Tuning a nanobody against a Pseudoxanthomonas repeat protein

The target is a tetratricopeptide repeat-containing protein from an unclassified Pseudoxanthomonas, possibly just one domain of it: MSQPRFPSDSLHHWQALTRAANAVFAQGKLDDAITIYRQAVDAAEPLLASDSPPDPAIAAYTVSRLNLAEALDRAGDAERAANELVGIHLRLLKMALDPGLPQDWRDAALCHSQRSHLELQHFLRTHEHPGIARLLQASHPPVTTLN

The starting binder is a 126-residue nanobody: QVQLVESGGGLVQAGGSLRLSCAASGRTRKLKSEGWFRQAPGKEREIVGAISLFLGDEYYADSVRGRVTISRDYAQNTVYLQMNSLKPEDTAVYYCAALNSFIFSRLLRLEEYKYWGQGTQVTVSS

Computed backbone of the complex, before any changes:
Amino acid sequence: MSQPRFPSDSLHHWQALTRAANAVFAQGKLDDAITIYRQAVDAAEPLLASDSPPDPAIAAYTVSRLNLAEALDRAGDAERAANELVGIHLRLLKMALDPGLPQDWRDAALCHSQRSHLELQHFLRTHEHPGIARLLQASHPPVTTLN
Amino acid sequence: QVQLVESGGGLVQAGGSLRLSCAASGRTRKLKSEGWFRQAPGKEREIVGAISLFLGDEYYADSVRGRVTISRDYAQNTVYLQMNSLKPEDTAVYYCAALNSFIFSRLLRLEEYKYWGQGTQVTVSS
Repeated sequence: MSQPRFPSDSLHHWQALTRAANAVFAQGKLDDAITIYRQAVDAAEPLLASDSPPDPAIAAYTVSRLNLAEALDRAGDAERAANELVGIHLRLLKMALDPGLPQDWRDAALCHSQRSHLELQHFLRTHEHPGIARLLQASHPPVTTLN
Repeated sequence: QVQLVESGGGLVQAGGSLRLSCAASGRTRKLKSEGWFRQAPGKEREIVGAISLFLGDEYYADSVRGRVTISRDYAQNTVYLQMNSLKPEDTAVYYCAALNSFIFSRLLRLEEYKYWGQGTQVTVSS
């Protein structure tokens, strides 16, 4: 019997904020969605310092910032959307290379950084952003993210 | 490779209830979200609702909000769609689908779902 999650009060708080933001996003109330997604990002940050399994914590953090970026982009704020996407990628690479973190956290961060890399590429399909283009060229190893 | 198999469809009177099941098998670890869609004759396939398999977030389309619930049985790797207060307008083929993403805007988009069941017919008589 496998349980994919380790529930906690912080995770429940994050889930409630995310559900609320999703509801207003689906209604097209983008300013409200941005406000609540930003709160979800803040709620996800302490999960990265928890003793729980790394994948759900990193996933919650990553999804929060990805959802915020999507809402910002749809609201026409492509610059702040790009900042969120870059922030995710750099944070995950920093975690993957942090010798102070346990190996399972470093491995999970590296795995999730492949997703953030793809999201940066996706952003460039509809936006021109020289900074992201340079970031992808600098951080694009042939097999694994070794930089 | 992932297989999704729906069951539980059938004929029901208006005001009645049905519970649809979507059993997933194969390499399901990569699945992050599952959704339910429906397609009435002559209409485009539309979302009914979706759930994040890992993070527990739920979404329901306005046309069914308050009448449907998505739930998950992790032991059986099965997602359920409970439908109550059914109307003739709910008559459609219902599909379960899955995708490898938690991003909410993508859960709403049919083209993001990579794995699909074959569908189950729900018919609501007046």

The site lies on the target's helices, where greasy residues such as W14, F25, A59, V63 and L66 mix with charged ones such as R19, E70, R115 and E119. The nanobody reaches it with two loops, CDR2 (residues 54 to 59 here) and CDR3 (around 100 to 109). Numbering runs straight along each chain, with no antibody scheme. Every structure and binding effect here is computed, not measured. Mutations are always in the binder.

1. Should L55Y with N100V count as a gain in predicted binding? No, the pair loses ground. Tyrosine 55 keeps leucine's contacts with the target's W14 and Q15, but trades V63 for A59 and a hydrogen bond to the A60 backbone. Valine 100 keeps the backbone hydrogen bond to target R115. Leaving V63 or putting a greasy group beside an arginine could be the cost.

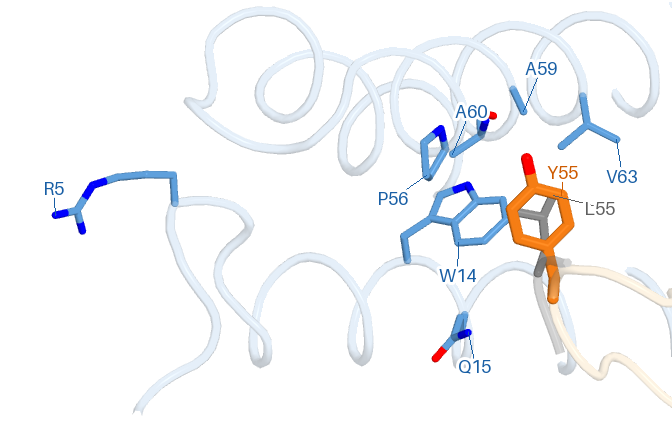
L55Y near target W14, Q15, A59, A60 and V63, with the old side chain gray, the new one orange and target residues blue. Throughout, dashed lines are the polar contacts of just the one model drawn; a bond that most other predictions lack is treated as absent in the text.

2. Do D57T, Y59R, F104L and R106L improve or worsen predicted binding? They worsen it greatly, and no reliable pose emerges. The original residues touch the target's T18 (from 57), A26 (from 59) and N22, F25 and A26 (from 104), while binder R106 forms a salt bridge with target E119. Losing both aromatic packing and a charge pair may be too much.

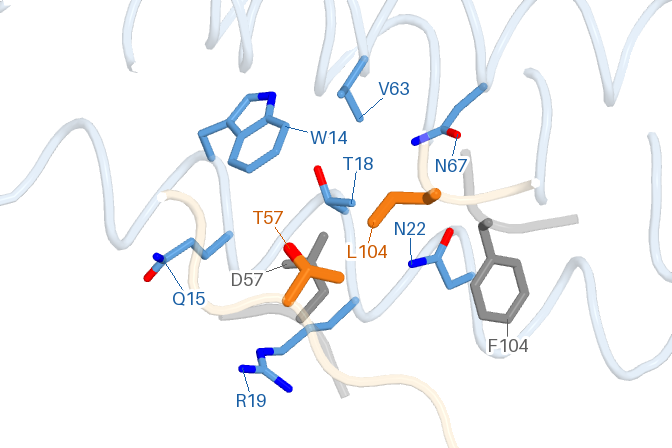
F104L and D57T, with target T18, R19, N22 and N67.

3. Is predicted binding better after G56E, or not? It is about the same, so glycine stays. Glycine only grazes the target's Q15 and R19. The glutamate variant makes a backbone hydrogen bond to R19 but no salt bridge, so its charge seems to go unused.

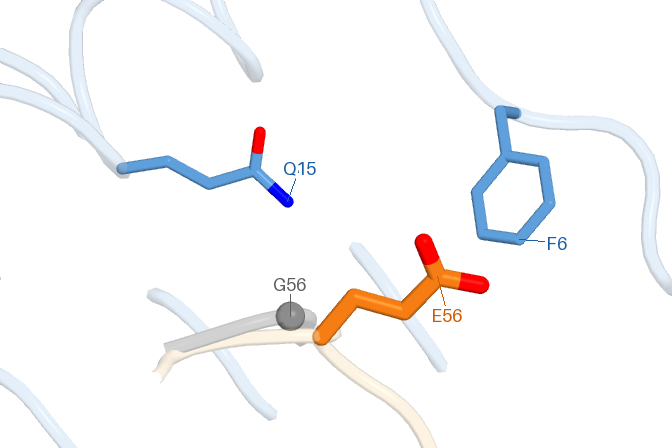
G56E, with target F6 and Q15.

4. Do F102L and F104P do anything to predicted binding? Yes, they weaken it sharply, leaving no trustworthy pose. Binder F102 rests on the target's A59 and V63, and F104 adds a backbone hydrogen bond to target N67 to its packing. Proline has no flat ring or backbone NH and restricts the loop, making it a plausible but unproven culprit.

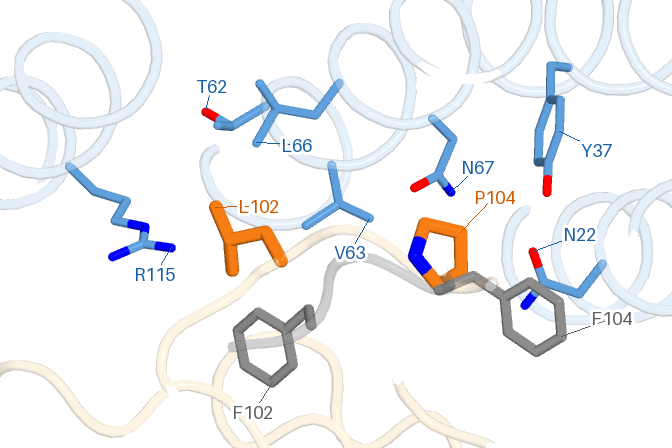
F104P and F102L, with target N22, V63, L66 and N67.

5. If only predicted improvements make the cut, does F54V with I103L qualify? It doesn't; binding falls steeply and the pose becomes uncertain. Binder F54 lies against the target's P4, D55, P56 and A59, and I103 against L66. Both replacements stay greasy, so reach or branching may be what matters.

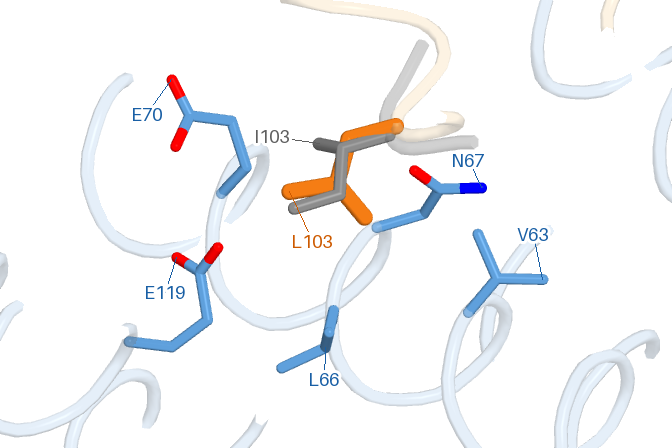
I103L, with target V63, L66 and E70.

6. Is S105F predicted to be a poorer binder than the best design so far? Yes, far poorer, with no dependable pose. The serine sits against the target's F25. Stacking a ring there sounds attractive, but this single change suggests there is no room for one.

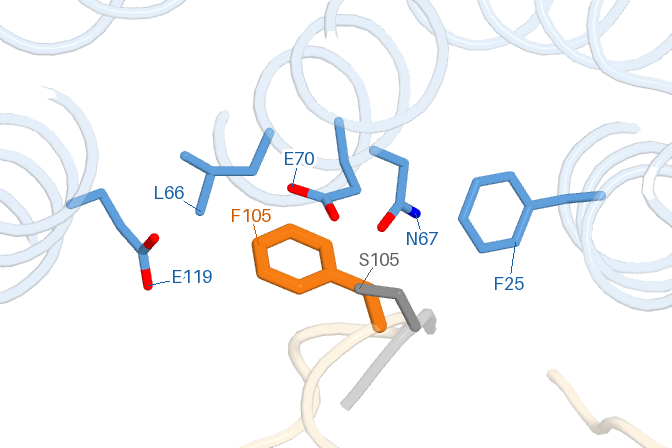
S105F, with target F25, N67 and E70.

7. Should F54E with Y59L be considered a predicted gain? No, it is a large loss, and the binder cannot be placed with confidence. Glutamate would put a negative charge where phenylalanine touches the target's prolines and acidic D55. Leucine also removes the ring that meets target A26, so either could be responsible.

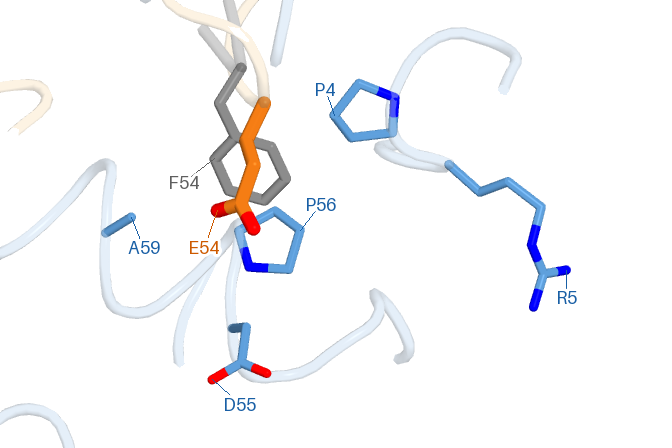
F54E, with target P4, D55, P56 and A59.

8. Do F54W, L55R, N100L and R106A help or hurt modelled binding? They hurt it badly, and no convincing pose remains. Position 54 grows bulkier, a charge replaces the leucine on the target's W14 and V63, the residue beside target R115 turns greasy, and the salt bridge to target E119 becomes impossible. The blame can't be divided.

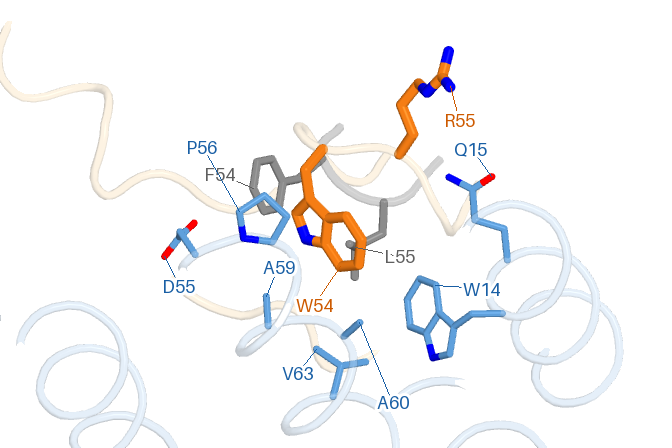
F54W and L55R, with target W14, D55, P56 and V63.

9. Is predicted binding better after L55W? Better, yes, and this becomes the best design so far. Tryptophan keeps the target's W14, gives up V63 and spreads over P56, A59 and A60, while the backbone hydrogen bond moves from Q15 to R19. Binder L108 also picks up target F25. The broad ring probably covers this nonpolar patch more fully. It leaves V63 just as tyrosine does, so that loss alone is unlikely to explain step 1.

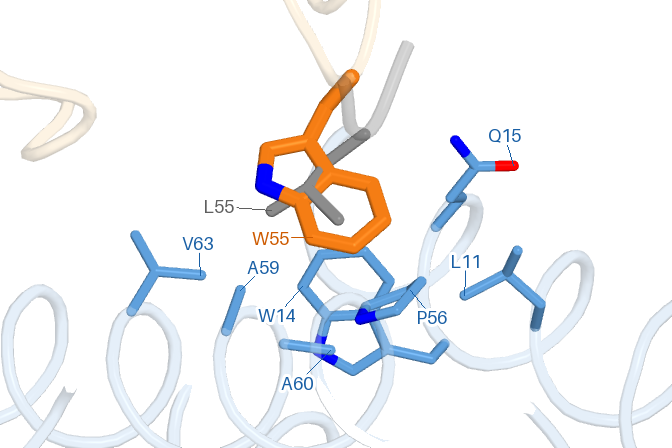
L55W, with target W14, P56, A59, A60 and V63.

10. Does S105D change predicted binding at all? Yes, it weakens it severely, with no credible pose. In the best design so far, this serine touches the target's F25 and hydrogen-bonds to E70. Aspartate would face that glutamate with a like charge, so repulsion is a likely reason.

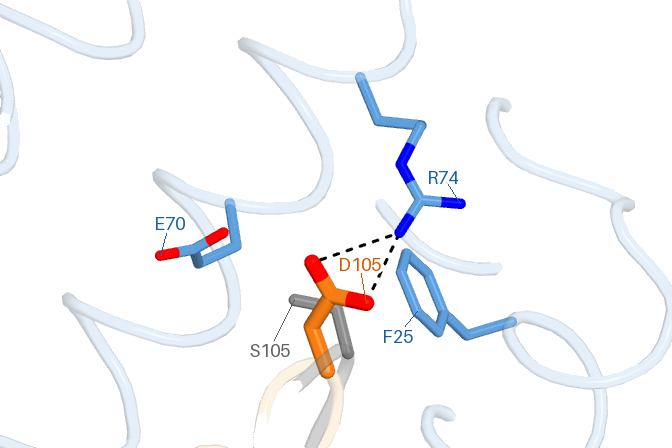
S105D, with target F25, E70 and R74.

11. Does G56E with I103V qualify as a predicted improvement? It does, and both mutations carry forward. Position 56 still only brushes the target's R19, and valine touches L66 and E70 just as isoleucine does, so the contacts don't explain the gain. G56E was neutral in step 3, which hints at the valine, but that was a different background.

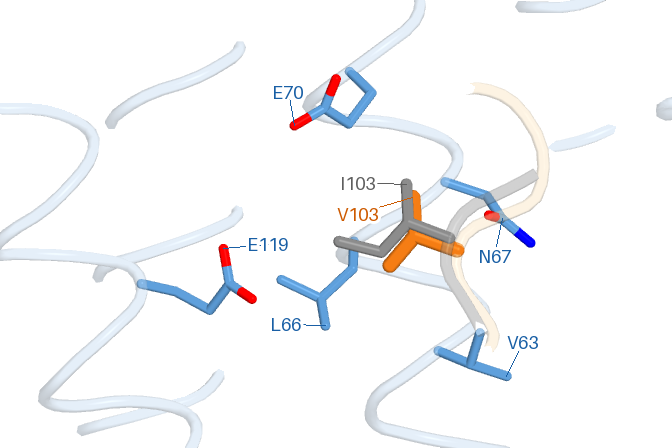
I103V, with target V63, L66 and E70.

12. With F54L, D57G, N100D and F102A, is the nanobody predicted to be a poorer binder? No, a better one, and all four are kept. The pose shifts. Binder F54 had come to merely skim the target's P56, whereas leucine settles on W14, A59 and V63 and makes a backbone hydrogen bond to Q15. Aspartate 100 forms a salt bridge with target R115, glycine 57 gives one up with R19, and alanine 102 replaces a ring that was hardly in contact. Binder W55 moves off target A60 onto T18 and R19, and E56 gains target Q15, while Y59 and V103 let go of target A26 and E70, respectively. Smaller side chains may let the loops reseat, but no single mutation can take the credit.

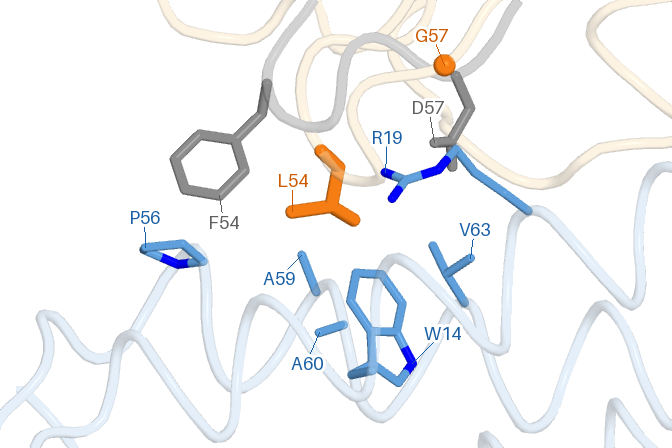
F54L and D57G, with the old binder laid onto the new pose, near target W14, R19, A59 and V63.

13. Should D100R be considered a gain in predicted binding? No, it is about neutral, and aspartate stays. Arginine loses both the salt bridge and the backbone hydrogen bond to the target's R115, while binder A102 sits more firmly on target V63. Since reversing the charge costs so little, that bridge is probably not essential.

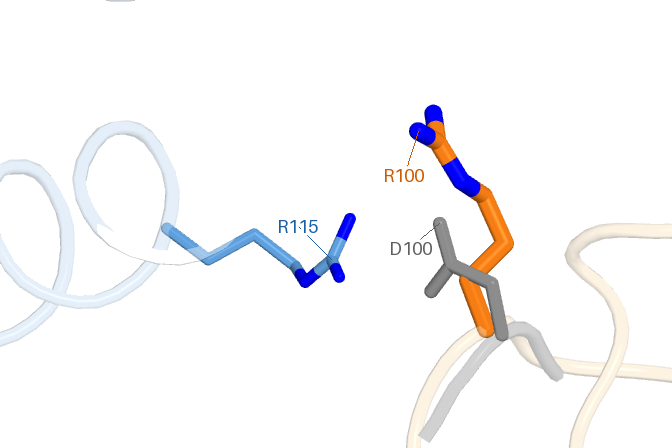
D100R, with target R115.

14. Do K32R, L54F, A102L and S105D improve or worsen predicted binding? They worsen it a great deal, despite new contacts. Arginine 32, in CDR1, reaches the target's D55 for a salt bridge but nears R115. Aspartate 105 likewise pairs with target R74 but sits close to E70. Phenylalanine 54 trades target V63 for P56 and A60, leucine 102 rests on V63, and binder W55 loses its hydrogen bond to target R19. S105D is the leading suspect, given its effect alone in step 10.

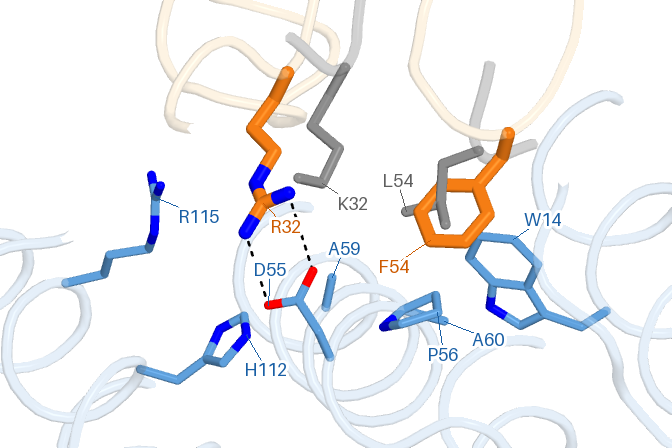
L54F and K32R, with target W14, D55, P56, A60 and R115.

15. Is modelled binding better after L54M, E56P, G57E and V103L? No, it is much worse, and the pose is unresolved. The changes disturb binder L54 on the target's W14 patch, E56 with its backbone hydrogen bond to target R19, and V103 on target L66. Proline at 56 and the loss of glycine at 57 could also strain CDR2. Leucine at 103 features in step 5 too, again in company.

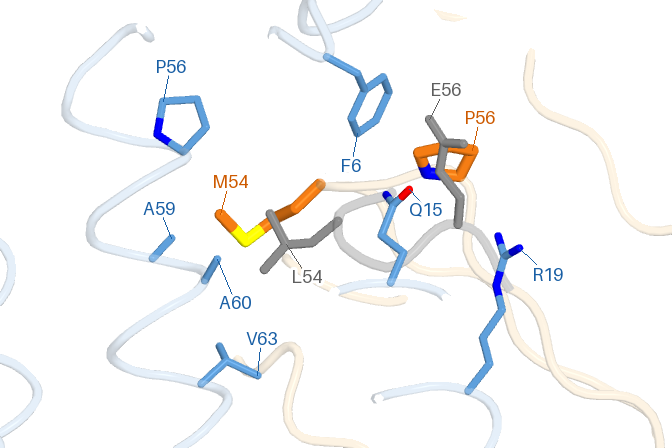
L54M and E56P, with target Q15, R19, A59 and V63.

16. Do Y59F and F104G have any effect on predicted binding? Yes, they weaken it heavily, leaving no believable pose. Binder Y59 hardly reaches the target's A26 by now and loses only a hydroxyl. Glycine at 104 removes the whole ring that lies on target N22, F25 and A26, which is the likelier cause.

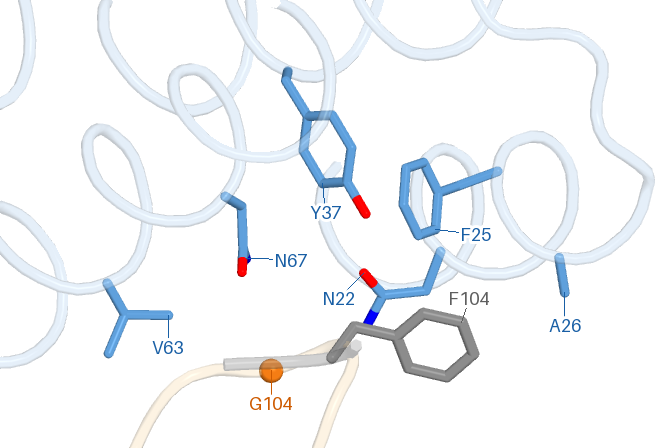
F104G, with target N22, F25, A26 and N67.

The best design overall comes from step 12, carrying F54L, L55W, G56E, D57G, N100D, F102A and I103V. It is predicted to bind far better than the start, with a confidently modelled interface: QVQLVESGGGLVQAGGSLRLSCAASGRTRKLKSEGWFRQAPGKEREIVGAISLLWEGEYYADSVRGRVTISRDYAQNTVYLQMNSLKPEDTAVYYCAALDSAVFSRLLRLEEYKYWGQGTQVTVSS

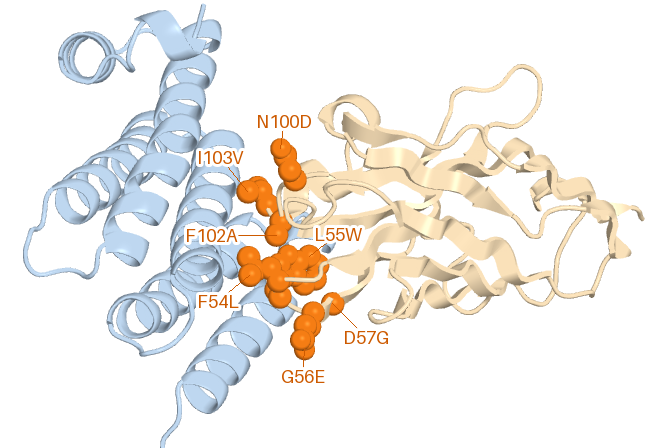
The whole final complex, with the target pale blue, the binder pale orange and side chains that differ from the start as orange spheres.

So what does this target want? The predictions favor two nonpolar anchors. In CDR2, binder L54 covers the target's W14, A59 and V63, and a broad W55 lies on W14, T18 and R19, with backbone hydrogen bonds tying the loop to Q15 and R19. In CDR3, binder F104 lies on the target's N22, F25 and A26, beside a compact V103 on L66 and a small, uncharged S105 against F25 and E70. The favored design is also small at 57 and 102, though those changes arrive with others.

Around these anchors, binder R106 and R109 pair with the target's E119 and E70, while charge at binder position 100 seems to matter little. The clearest things to avoid are a bulky ring or an acid at 105. Replacing F104 or R106, or putting leucine at 103, also accompanies large predicted losses, although always alongside other mutations.